# Mutating a minibinder against ribosomal protein bL28m

The target was large ribosomal subunit protein bL28m from Endopterygota.

Target sequence: MSSKAVKSVKGLGIFKKQGLFDKGVGALLPEAYKKFYKEWRLTEPTAVHYIPEEGKWKRDELTGEVIPIQNIPLPLSYPKEHNNHLWGGEAVVQGFQIRDKFRRRVPHFWVPVLKRSVVHTEVLNKFFSVIVTDRTIRLINSNYGFDHYLLKTPACDLKSLLALSLKRKILKELDAGCPLYKNQPEIQSRLLNKYGKYLEAYTSEEIDWYGYSYTEACNRIQKQMEEGEKKVPLKYIYRAELIDKLRAAKLEEAMSQSLKSSQSGLDATWLRKMNPFGKKRET

Starting binder: QDLYGEELSPEEFELFKQEAKKRFGEGANLYDLSIEQLAFLANEIYGDNIDAYYTEIRRWLRQ

A model of the two together, with the target as the first chain:
Amino acid sequence: MSSKAVKSVKGLGIFKKQGLFDKGVGALLPEAYKKFYKEWRLTEPTAVHYIPEEGKWKRDELTGEVIPIQNIPLPLSYPKEHNNHLWGGEAVVQGFQIRDKFRRRVPHFWVPVLKRSVVHTEVLNKFFSVIVTDRTIRLINSNYGFDHYLLKTPACDLKSLLALSLKRKILKELDAGCPLYKNQPEIQSRLLNKYGKYLEAYTSEEIDWYGYSYTEACNRIQKQMEEGEKKVPLKYIYRAELIDKLRAAKLEEAMSQSLKSSQSGLDATWLRKMNPFGKKRET
Amino acid sequence: QDLYGEELSPEEFELFKQEAKKRFGEGANLYDLSIEQLAFLANEIYGDNIDAYYTEIRRWLRQ
Repeated sequence: MSSKAVKSVKGLGIFKKQGLFDKGVGALLPEAYKKFYKEWRLTEPTAVHYIPEEGKWKRDELTGEVIPIQNIPLPLSYPKEHNNHLWGGEAVVQGFQIRDKFRRRVPHFWVPVLKRSVVHTEVLNKFFSVIVTDRTIRLINSNYGFDHYLLKTPACDLKSLLALSLKRKILKELDAGCPLYKNQPEIQSRLLNKYGKYLEAYTSEEIDWYGYSYTEACNRIQKQMEEGEKKVPLKYIYRAELIDKLRAAKLEEAMSQSLKSSQSGLDATWLRKMNPFGKKRET
Repeated sequence: QDLYGEELSPEEFELFKQEAKKRFGEGANLYDLSIEQLAFLANEIYGDNIDAYYTEIRRWLRQ
């Protein structure tokens, strides 16, 4: 409903033309996905690029003057490349820059400082090459591990599809009892004791639908509908079966004609005994 | 999709193992390294190829 949907006019408040979940394939999405989407896109994320202050006025500690509190959030954007990165809540910030003192201000974009790193997930037993910010590194450290960071952080603060998909995979592994470690039960038990508490926030269905983009979720539900129709034979399965039935019918018809010729000889012999017109007395 | 981000290939994993031993000692183990140490190794192995990411971001911003 929010940032990328059909242009909305906020002054029209009660008129609701289209929601993502009101029409089409979106109406088929389960409540588990809608819960995730609300957490991801409809929940206010933690403020990163400013510290919100209460009230409208504050006293300047240096001058003693009463000045207005500037709680206007800067415009933020998340380029599509962010979904393959781990930005830790940082975003591209738009502001203005004065190039020289006689020119008007021009728009300027501040991109976060990016670095390449590697992250290790204990639950999945995998290392990933990722692009991160320094804030991501600090968050991983403050949570004492990458798995903890992903599991503790709500979807609105993770934001990127990379982070959300990894969180889903970690949750699914934990929910299944860490089958990757079935041959190492000491490690399996340790991980379930360490990370199992995070499963309390989710049902198994919620985990199964966690971390998909709206488009991915729609494609997934559409595939499930198509698979449901396959329990009732589909037209292409019907076509293959119809062709086989037609071939079998042709073969059966050919065999029946051959059998009728042979059986006519046999039937003619013994039917002539019973048929008044063709009854053989002697034979 | 299951392919956001890139899992280290076996070849890349071996490069990281070798670089970790070179930088942090022969007993170094990737599984015990901090995120800062892994970031340091990534910078040593991949070099300064981050500019391509900034180029794509700035291209997106101009749309």

All structures and outcomes here were computed, and none was measured in an assay.

## Helix 3 and the short strand

The first mutant changed Y to F at position 54 and E to M at position 56, both in the binder's helix 3. My read on this pair: probably a loss in affinity. Y54 had packed against target V111 and L114 and hydrogen-bonded to the backbone of P112 and L114, whereas F54 held no steady contact. M56 still touched target E81, now without a charge clash, so I suspect the missing tyrosine hydroxyl was the cost.

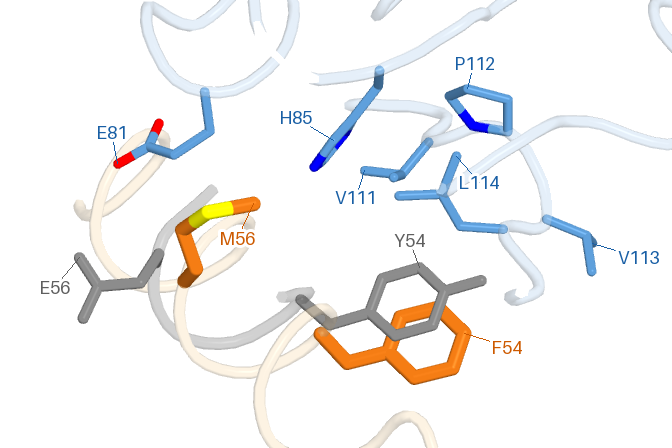
E56M and Y54F near target E81 and V111 to L114, with old side chains gray, new ones orange and target residues blue. The close-ups each come from a single predicted structure, whose polar contacts are dashed; a bond that most other predictions lack is treated as absent in the text.

The next mutant was built from the parent, still the starting design, with Q to K at position 1, E to K at 7, L to F at 38 and R to Q at 58. It was predicted to be much the weaker binder, and could not be placed reliably on the target. E7, in the binder's strand, had formed a salt bridge with target K126, so a lysine there could repel. F38 may also have crowded target V118, where L38 had rested.

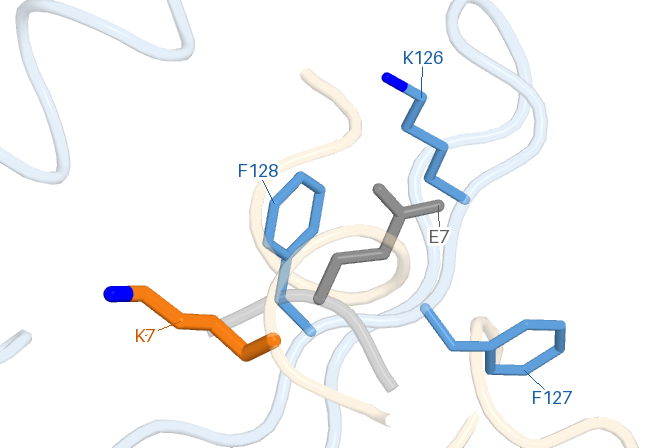
E7K beside target K126, F127 and F128, with the mutant laid onto the parent's pose.

Here's what Y to W at position 54 plus R to K at 58 did in the prediction: it lowered affinity. W54 only grazed target L114, and K58 lost the arginine's faint contact with target F109 and V111. Nearby, binder Y53 lost its hydrogen bond to target R116. A larger ring apparently could not replace a hydroxyl positioned to reach the target backbone.

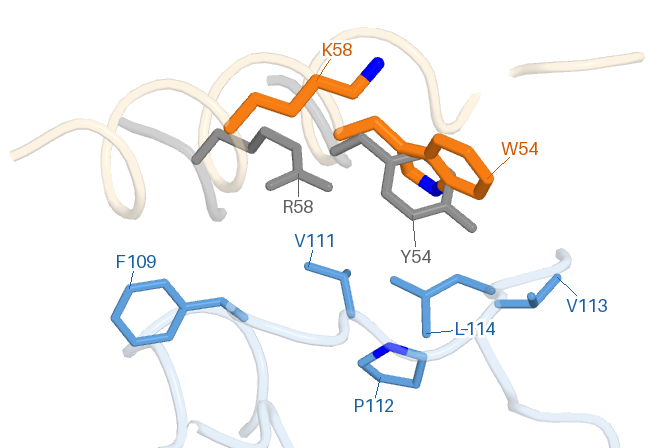
Y54W and R58K near target F109 and V111 to L114.

Relative to the parent, L to Y at position 8 with A to R at 42 made a far poorer predicted binder, with no dependable pose. L8, just past the strand, had lain against target V118 and F127, while A42 in helix 2 sat against target R116 and S117. Both replacements were bulkier, and R42 would have put a positive charge beside R116, so either could have disrupted the fit.

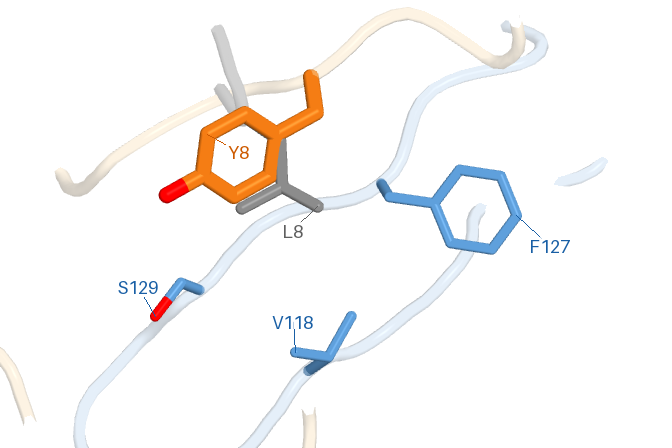
L8Y with target V118, F127 and S129.

## The N-terminal loop and the helical contacts

My read on L to A at position 3 with Y to A at 4: probably a gain in affinity. Position 3 made no steady contact before or after. Y4 had reached target L161, L162 and E216, whereas A4 settled against target I131. Binder D2 gained a salt bridge with target R116, binder G5 paired its backbone with target S129, and binder L8 also touched S129. Smaller side chains seemingly let the loop lie closer and extend the strand pairing. This mutant became the parent.

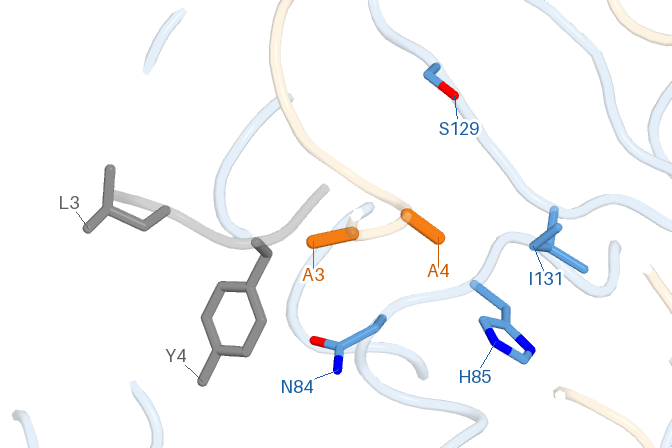
Y4A and L3A near target N84, H85, S129 and I131, with the old binder laid onto the new pose.

A mutant built from this new parent had L to M at position 8, I to V at 35, Y to V at 46 and Y to D at 53. It was a much weaker binder by prediction. M8 retained target V118 and F127 but not S129, while V35 stayed on target I137 and I140, and V46 on target R116. D53 lost the tyrosine's hydrogen bond to R116 and put a charge against hydrophobic target I131. That looked unfavorable, though the largely preserved contacts hardly explained so big a drop.

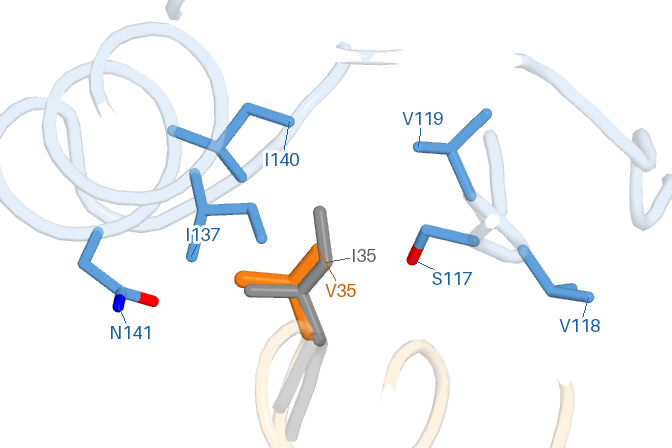
I35V among target S117 to V119, I137, I140 and N141.

Changing A to H at position 4, A to L at 39, Y to L at 54 and W to H at 60 lowered the modelled affinity. H4 left target I131 and only brushed N84. L54 kept target L114 but lost V111 and the backbone hydrogen bonds. H60 gave up the tryptophan's packing on target Y78 and P79, while hydrogen-bonding to E81. L39 added target K115 and I137 to its S117 contact, which apparently did not offset the losses.

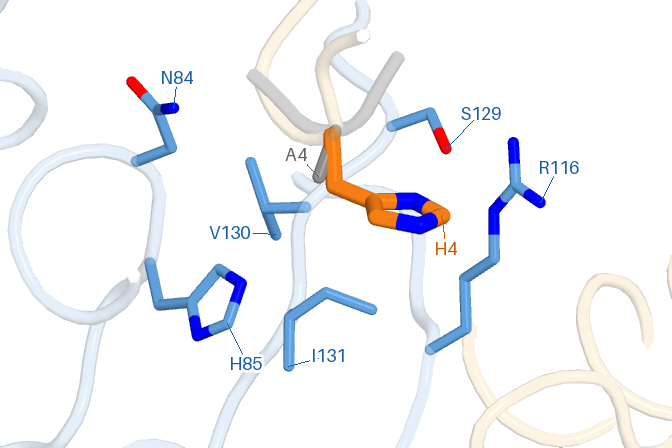
A4H near target N84, H85, R116 and S129 to I131.

## The strand and helix 2

Relative to the parent, E to D at position 7 with Y to I at 46 gave a far poorer predicted binder. D7 preserved the salt bridge to target K126 and the packing on F128. I46, in helix 2, scarcely reached target R116, where the tyrosine had packed. The pairing of binder G5 with target S129 also disappeared, so the shorter side chains may have shifted how the strand sat.

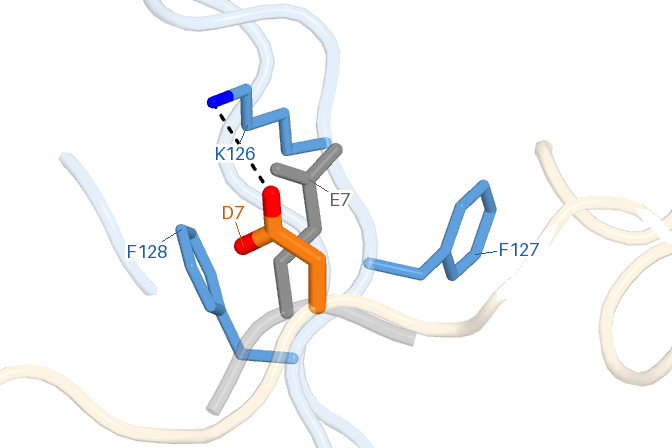
E7D beside target K126, F127 and F128.

My read on E to D at position 6, L to E at 30, I to V at 35 and A to V at 39: probably a large loss in affinity. D6 kept its backbone pairing with target S129, and V35 and V39 added contacts with target N141 and I137, respectively. E30, however, set a carboxylate against target F127, where a loop leucine had been. That mismatch was a plausible cause, as were binder G5 losing its pairing and binder L8 leaving target V118.

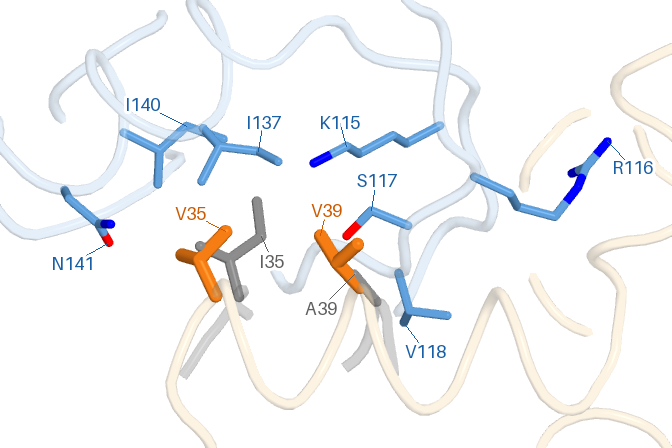
I35V and A39V near target K115 to V118, I137, I140 and N141.

The mutant with E to D at position 36 and Q to R at 63 was predicted to be neither stronger nor weaker than the parent. D36 in helix 2 hydrogen-bonded to target N141 just as the glutamate had, so either length of acid seemed to serve. The terminal residue 63 had no steady contact in either form. The parent was kept.

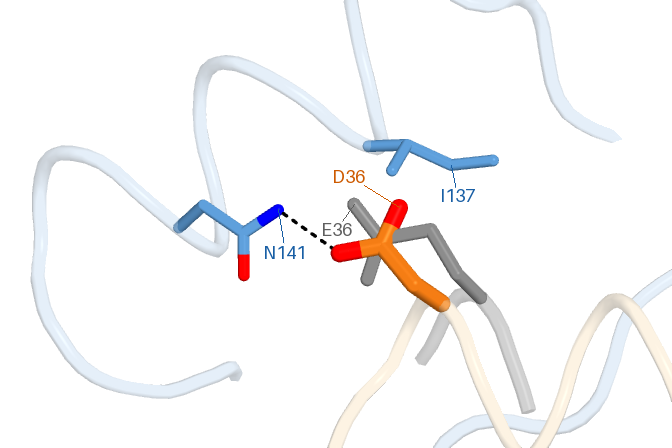
E36D with target I137 and N141.

## Around target V118, R116 and K126

In the model, affinity fell with F to V at position 16, L to M at 38, Y to E at 46 and Y to M at 53. V16 in helix 1 no longer reached target V118, although M38 held that contact and added F127. E46 touched target R116 without forming a salt bridge. M53 kept target H85 and I131 and added L114, but could not hydrogen-bond to R116. Losing these aromatic side chains probably outweighed the new packing.

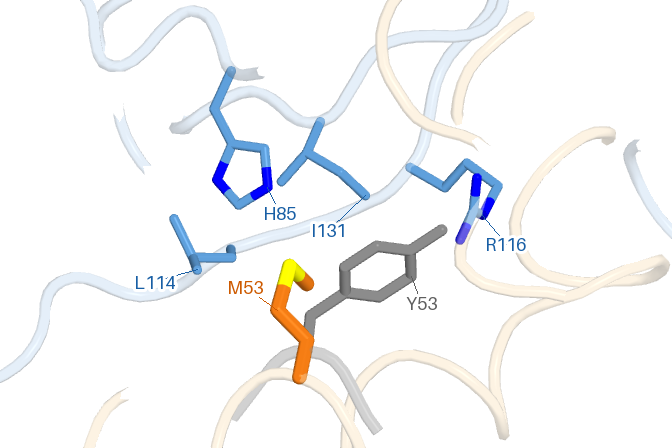
Y53M among target H85, L114, R116 and I131.

Compared with the parent, A to G at position 4, L to I at 38, Y to Q at 46 and Y to G at 53 made a much poorer predicted binder. I38 stayed on target V118, and Q46 stayed on target R116 while gaining a hydrogen bond to S129. G4 left target I131, and G53 lost all the tyrosine's contacts, with H85, I131 and R116. Binder G5 also came unpaired. The glycines likely removed packing and loosened both the loop and helix 3.

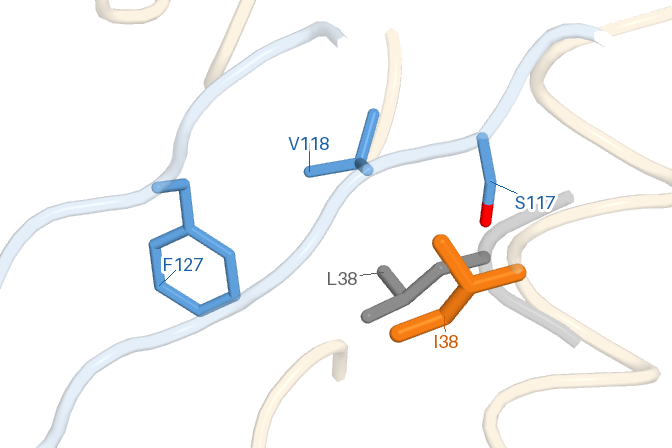
L38I with target S117, V118 and F127.

My read on E to D at position 7 with Q to Y at 63: probably a steep loss in affinity. D7 kept the salt bridge with target K126 but no longer packed on it or on F128, and Y63 made no steady contact. Binder L38 and A39 also lost their hold on target V118 and S117. Both mutants with D7 fared poorly, suggesting that glutamate's length mattered as well as its charge, although D7 was never tried alone.

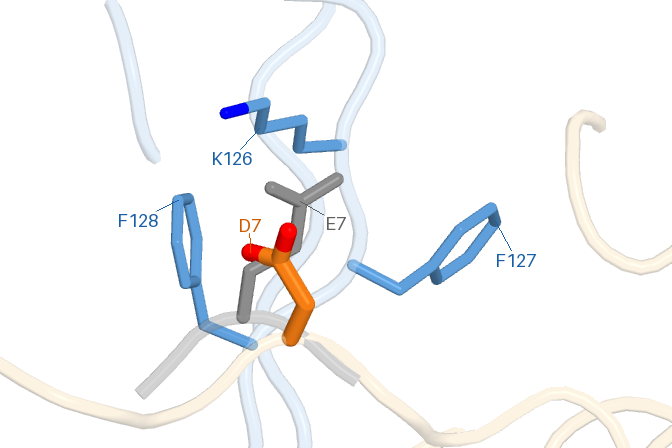
E7D next to target K126, F127 and F128.

## The surface from target L114 to S129

The next mutant was built with F to Y at position 16, E to M at 36, A to T at 39 and I to L at 50. It was predicted to be the stronger binder and became the parent. T39 kept the alanine's contact with target S117, hydrogen-bonded to it and reached I137, which suited a small side chain with both a hydroxyl and a methyl. Y16 stayed on target V118. M36 lost the hydrogen bond to target N141, and L50 kept target L114 and K115 but left I131. Binder Y54 also lost its bond to target P112. T39 was my best guess for the gain, but it was not isolated.

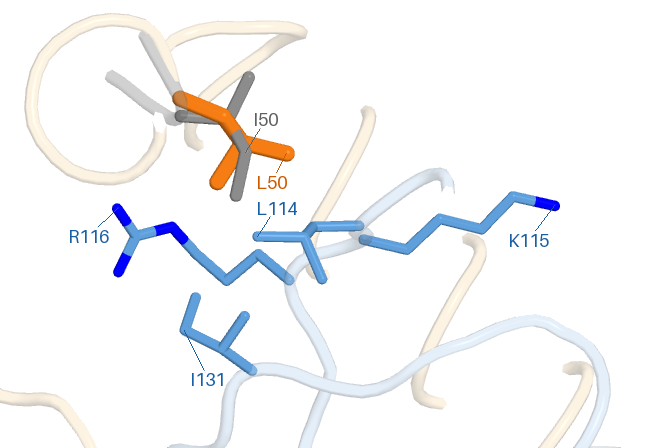
I50L near target L114, K115, R116 and I131.

Mutating E to I at position 6, L to K at 8, L to P at 38 and L to V at 61 sharply lowered predicted affinity and left the pose unresolved. E6 had paired with target S129 through its backbone, which isoleucine could in principle preserve. K8 put a charge where leucine had met target V118 and F127, and P38 risked breaking helix 2. V61 shortened the side chain that had reached target V92 and F109.

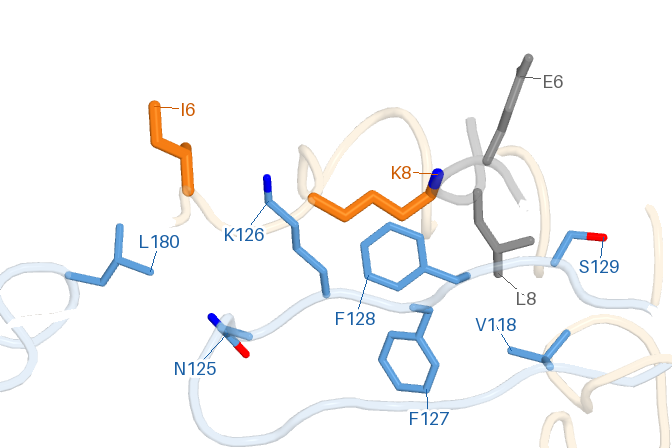
L8K and E6I near target V118 and N125 to S129, with the mutant laid onto the parent's pose.

Relative to the parent, G to R at position 5, F to Y at 13, Y to L at 31 and T to P at 39 made a far poorer predicted binder, with no credible placement. G5 had paired with target S129, perhaps too closely to admit arginine. F13 and Y31 had both lain against target F127, with Y31 also on H120. P39 removed the hydroxyl that bonded to target S117 and may have distorted helix 2. Blame could not be assigned to one mutation.

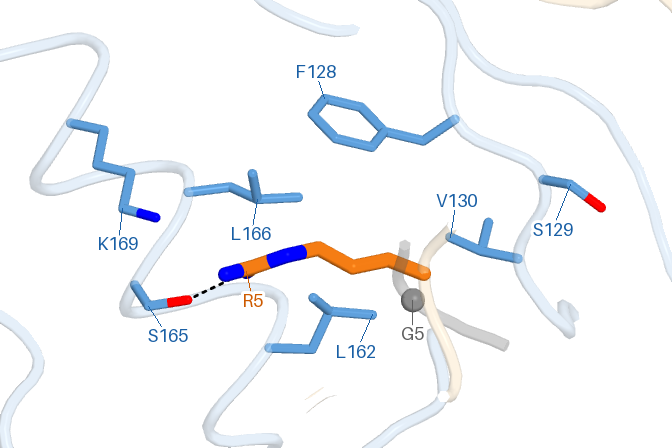
G5R near target F128 to V130, L162, S165, L166 and K169.

## What the target wants from a binder

The best design carried A3, A4, Y16, M36, T39 and L50. It had a confidently modelled interface and was predicted to bind better than the starting design.

Final binder: QDAAGEELSPEEFELYKQEAKKRFGEGANLYDLSIMQLTFLANEIYGDNLDAYYTEIRRWLRQ

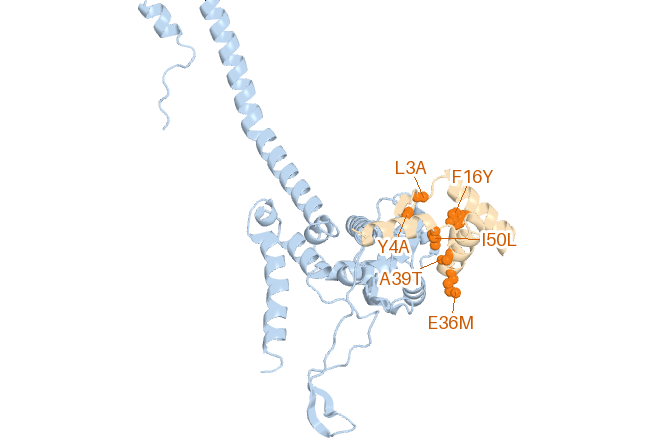
The final complex, with the target pale blue, the binder pale orange and side chains that differ from the start as orange spheres.

The predictions favored small residues at binder positions 3 to 5, ahead of a strand pairing with the target backbone at S129 and F127, and glutamate at 7 facing target K126. They favored covering target V118 and F127 with hydrophobic or aromatic side chains: binder L8, F13, Y16, L30, Y31 and L38.

In helix 2, the favored design had I35 against target I137 and I140, T39 bonded to target S117, a small A42, and Y46 on target R116. In helix 3, it kept Y53 on target I131, Y54's hydroxyl within reach of the target backbone at L114, and I57, W60 and L61 on the surface formed by target P79, W87, V92 and F109. Binder positions 36 and 63 seemed more forgiving.

The predictions argued against charges on the hydrophobic patches, shortening or reversing E7, bulk at 42, glycine or proline at helical contacts, and replacing the tyrosines at 46, 53 and 54. Every mutant combined several mutations, so these single-position preferences remain inferences.